The target was a cyclophilin TM1367-like domain-containing protein from Nitrososphaerota.

Target sequence: MQQPPAGSVSRFKLTIEIANKGSASAELVRHLAPLTSNAILKALPLQDRIHRYADKFAYIETGLVIGAEKQKTQFRRGDLAYLTTNGSICVFLQDATVQPMNPLGIITGNIEVVESSQPGDVMVVKKA

Starting antibody Fv, with the heavy chain (HC) and light chain (LC) each numbered sequentially: VH: QVQLVQSGAEVKKPGASVKVSCKASGYSITSHFVNWMRQAPGQGLEWMGWIIHYNDLKTYADKFQGRVTFTLDTSISTAYMELSRLRSDDTAVYYCAREVYDEEKHVWLLDIWGQGTLVTVSS VL: DVVMTQSPLSLPVTLGQPASISCRSSQSLLDVFGSSRLHWYLQKPGQSPQLLIYLASNRASGVPDRFSGSGSGTDFTLKISRVEAEDVGVYYCMQSFRKPWTFGQGTKLEIK

All structures and binding outcomes here were computational estimates, and none was measured.

## Round 1: HC W108L

HC W108L was predicted to be harmful relative to the starting design, which remained the reference. The CDR-H3 tryptophan had rested against target R49 and G120, whereas the leucine variant could not be placed reliably. Aromatic rings stack well on arginine, so losing that flat face may have been the problem.

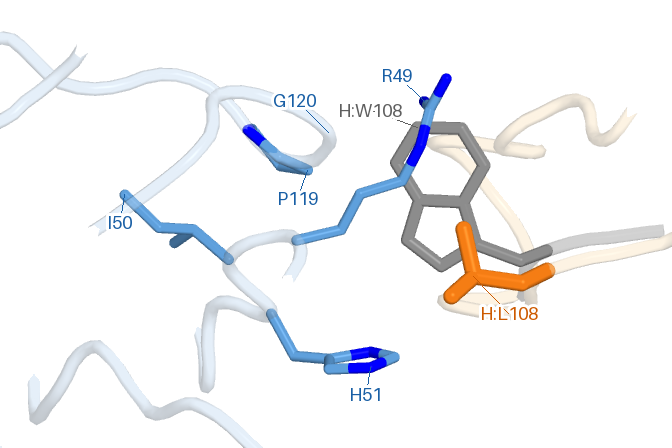
HC W108L, with the old side chain in gray, the new one in orange, and target R49, I50, H51, P119 and G120 in blue. The close-ups each come from a single predicted structure, whose polar contacts are dashed; the text follows the consensus of the predictions, so the two can differ.

## Round 2: HC E99N

HC E99N was expected to hurt and was dropped. This CDR-H3 glutamate had formed a salt bridge with target R49. No dependable pose emerged with asparagine, but its neutral amide was presumably a poor substitute for the negative charge.

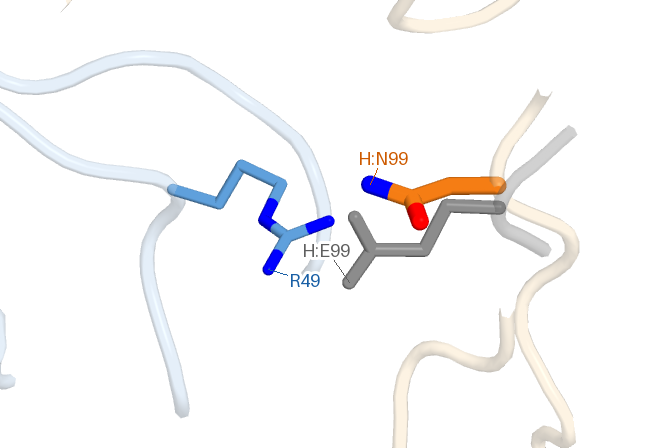
HC E99N beside target R49.

## Round 3: LC R98Q

The prediction for LC R98Q was diminished binding, so arginine stayed. From CDR-L3, it had hydrogen-bonded to the backbone of target T84 and leaned on N86. The glutamine variant's geometry was uncertain, though a shorter, uncharged side chain might have struggled to engage that target loop.

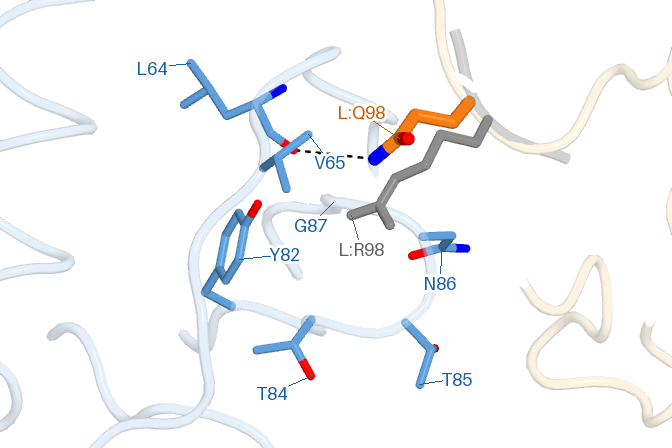
LC R98Q near target L64, T84, T85 and N86.

## Round 4: LC K99H

LC K99H, the next position in CDR-L3, was predicted to be deleterious and was not kept. Lysine had made a salt bridge with target D48 while sitting near the like charge of target R49. Histidine, which is mostly uncharged at neutral pH, gave no trustworthy pose. The salt bridge was probably worth more than any relief from repulsion.

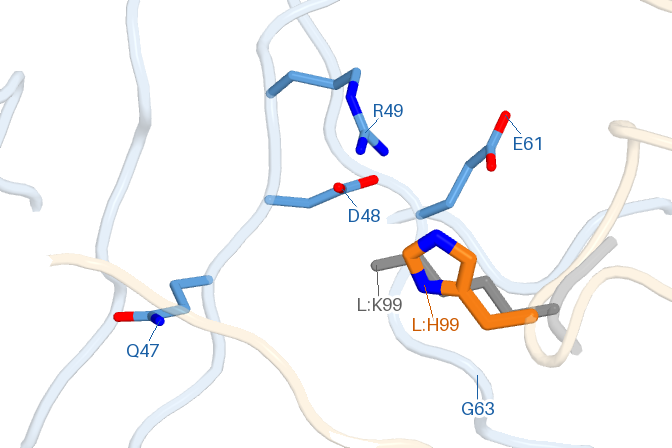
LC K99H with target D48, R49 and E61.

## Round 5: LC R98Y

LC R98Y was expected to hurt, leaving the reference unchanged. The model could not settle on an arrangement to replace arginine's contacts with target T84 and N86. Taken with glutamine, this suggested a need for arginine's reach, charge or several hydrogen-bond donors.

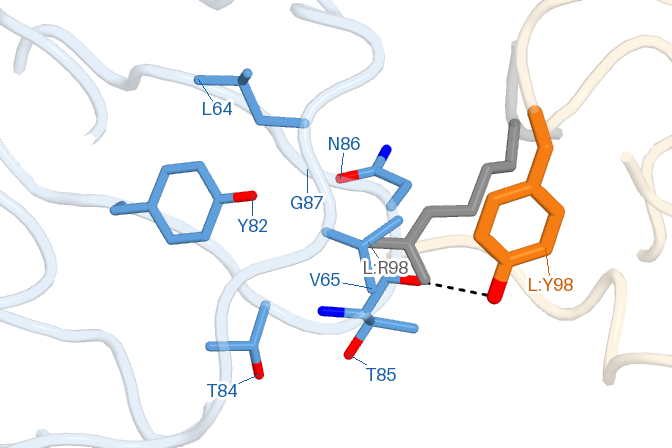
LC R98Y alongside target T84, T85, N86 and G87.

## Round 6: LC R37K

LC R37K was predicted to be neutral and was not adopted. The CDR-L1 arginine had hydrogen-bonded to target Y59, while lysine only grazed target H51. Elsewhere, LC R98 gained a hydrogen bond to the backbone of target L64. Either the changes offset each other or the Y59 bond mattered little.

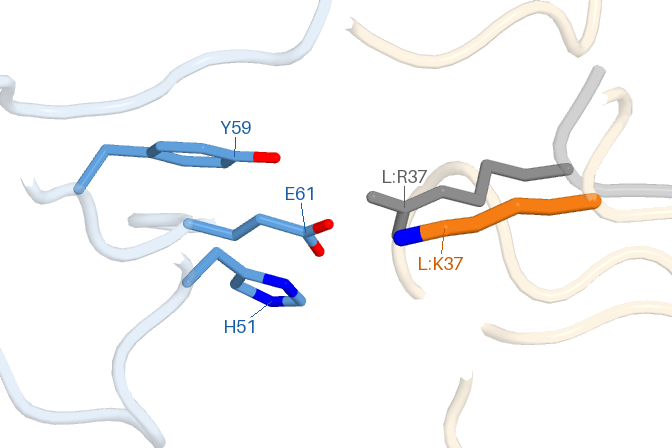
LC R37K near target H51, Y59 and E61.

## Round 7: LC V32F

LC V32F was predicted to boost binding greatly, and this variant became the reference. The CDR-L1 valine had touched only Y53 and Y59 on the target. Phenylalanine kept both and also reached F57, L83, Q99 and M101, apparently filling a largely hydrophobic patch that valine was too small to cover.

New hydrogen bonds also linked HC W50 to target D48, LC Q27 to the target T85 backbone, and LC R98 to the target L64 backbone. LC K99 no longer sat close to target R49. These shifts may have contributed as well.

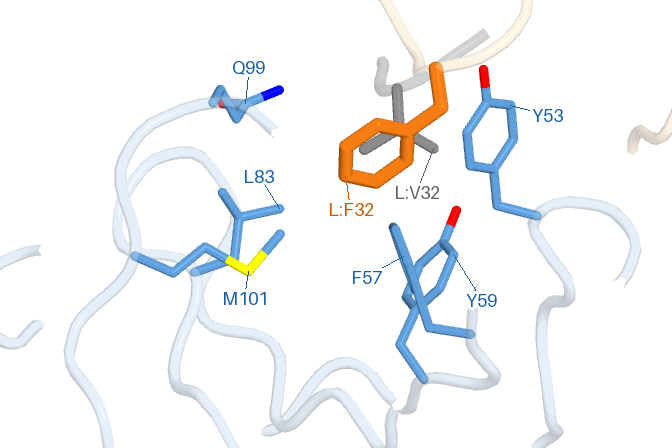
LC V32F among target Y53, F57, Y59, L83, Q99 and M101.

## Round 8: LC F32H

Against the new reference, LC F32H was predicted to be strongly deleterious and was discarded. Phenylalanine's broad packing gave way to a complex that could not be modelled with confidence. Histidine's smaller, more polar ring was likely a poor match for target F57, L83 and M101.

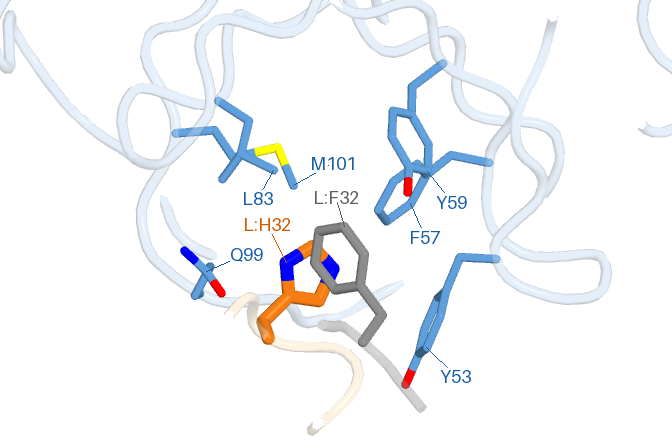
LC F32H with target Y53, F57, Y59, L83, Q99 and M101.

## Round 9: LC F32Y

LC F32Y was expected to hurt badly, so phenylalanine stayed. Tyrosine still met target Y53, F57, L83 and Q99 but lost Y59 and M101, and LC R98 lost its bond to the target L64 backbone. The added hydroxyl may have been hard to fit or bury. Along with histidine, it suggested that the ring here also had to be nonpolar.

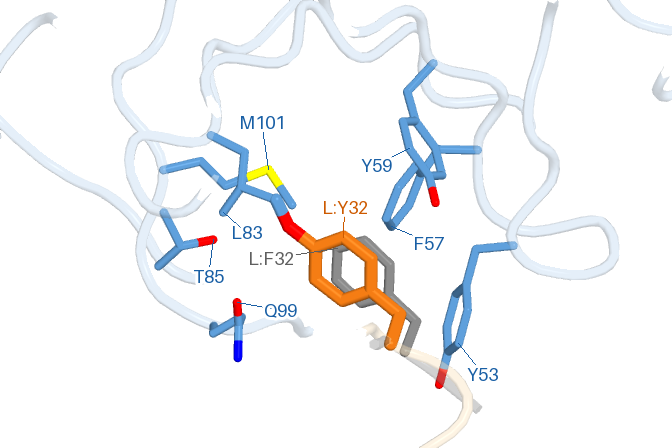
LC F32Y amid target Y53, F57, Y59, L83, T85, Q99 and M101.

## Round 10: LC R98Y with LC F32

Repeated on the current reference, LC R98Y was predicted to be very harmful and was rejected. By now arginine hydrogen-bonded to the backbones of target L64, T84 and T85, besides resting on N86. Tyrosine again yielded no reliable pose, and its lone hydroxyl probably could not replace that network. Better packing at LC 32 had not made the arginine dispensable.

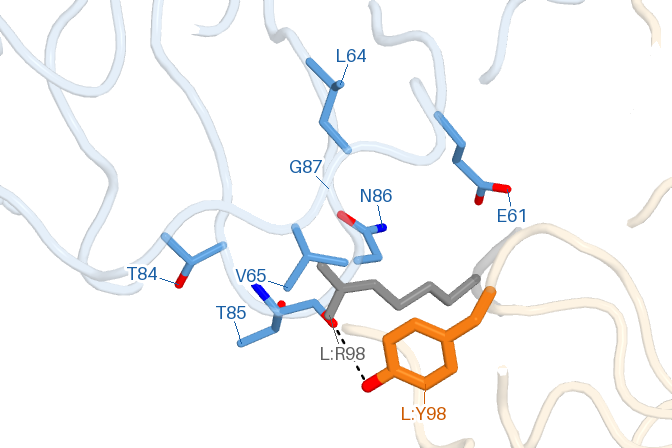
LC R98Y beside target L64, T84, T85 and N86.

## Round 11: HC L57I

HC L57I, in CDR-H2, was predicted to be beneficial and joined the reference. Both leucine and isoleucine lay against target Q47 and V122, so their own contacts did not explain the gain. HC Y54 newly touched target V122, hinting that the different branching adjusted nearby packing.

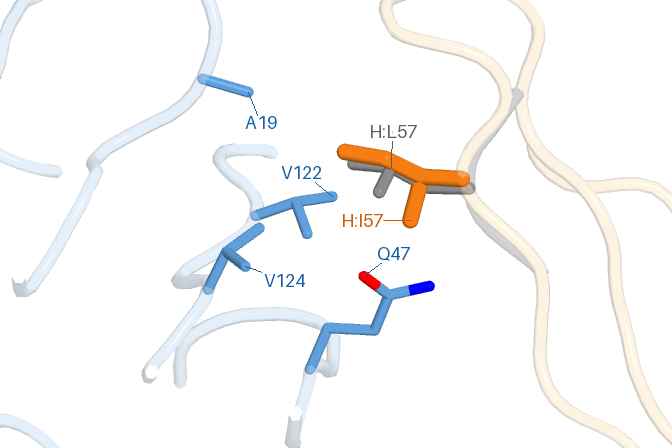
HC L57I near target A19, Q47, V122 and V124.

## Round 12: LC F33Y

LC F33Y was expected to help and was carried forward. The CDR-L1 ring stayed against target Y53, and tyrosine added hydrogen bonds to the backbones of target R52 and A54. The same substitution had fared badly one position earlier in the chain. The likely difference was that here the hydroxyl had polar partners within reach.

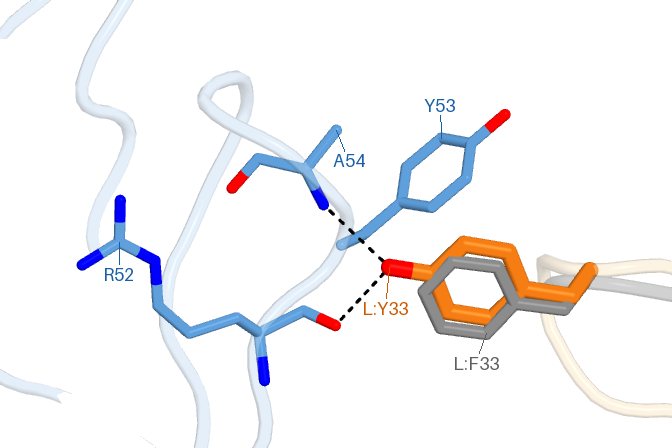
LC F33Y alongside target R52, Y53 and A54.

## Round 13: HC W108F

A boost in binding was predicted for HC W108F, which entered the reference. Tryptophan had been contacting target R49, P119 and G120. Phenylalanine retained these and added H51, while HC F33 picked up target G120. Given the earlier leucine result, the site seemed to prefer an aromatic face, with the smaller ring fitting better.

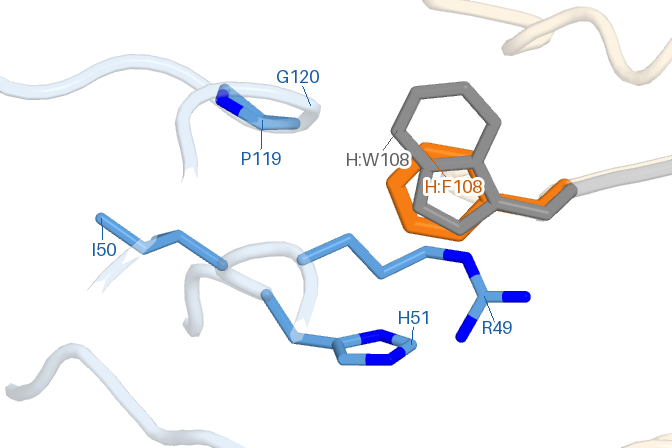
HC W108F with target R49, I50, H51, P119 and G120.

## Round 14: HC Y101L

HC Y101L was predicted to be harmless but offered no gain, so tyrosine was retained. Either side chain at this CDR-H3 position rested on target P119, suggesting that ordinary hydrophobic contact sufficed. LC R37 lost its hydrogen bond to target Y59, another hint that this bond was of minor importance.

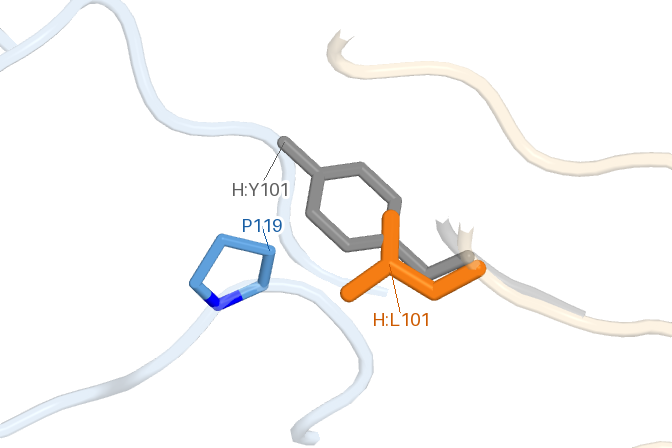
HC Y101L beside target P119.

## The resulting design

The best design combined the mutations LC V32F, LC F33Y, HC L57I and HC W108F, and was predicted to bind far better than the start.

Its sequence: VH: QVQLVQSGAEVKKPGASVKVSCKASGYSITSHFVNWMRQAPGQGLEWMGWIIHYNDIKTYADKFQGRVTFTLDTSISTAYMELSRLRSDDTAVYYCAREVYDEEKHVFLLDIWGQGTLVTVSS VL: DVVMTQSPLSLPVTLGQPASISCRSSQSLLDFYGSSRLHWYLQKPGQSPQLLIYLASNRASGVPDRFSGSGSGTDFTLKISRVEAEDVGVYYCMQSFRKPWTFGQGTKLEIK

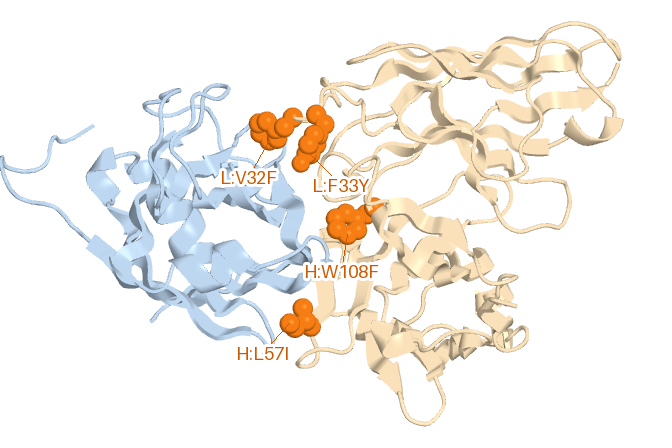
The whole final complex, with the target in pale blue, the binder in pale orange and the side chains that differ from the start as orange spheres.

## What the target preferred

On the light chain, the predictions favored a nonpolar aromatic ring at LC 32, against target Y53, F57, Y59, L83 and M101. Next door, they favored tyrosine at LC 33, where target backbone was available for hydrogen bonding. On the heavy chain, they preferred phenylalanine at HC 108, against target R49 and H51, and isoleucine at HC 57, against target Q47 and V122.

They also favored keeping HC E99 paired with target R49, LC K99 with target D48, and LC R98 with the backbones of target L64, T84 and T85. LC 37 tolerated lysine, and HC 101 tolerated leucine. The choices to avoid, by these predictions, were a small residue or polar ring at LC 32, leucine at HC 108, and uncharged replacements for HC E99, LC R98 or LC K99.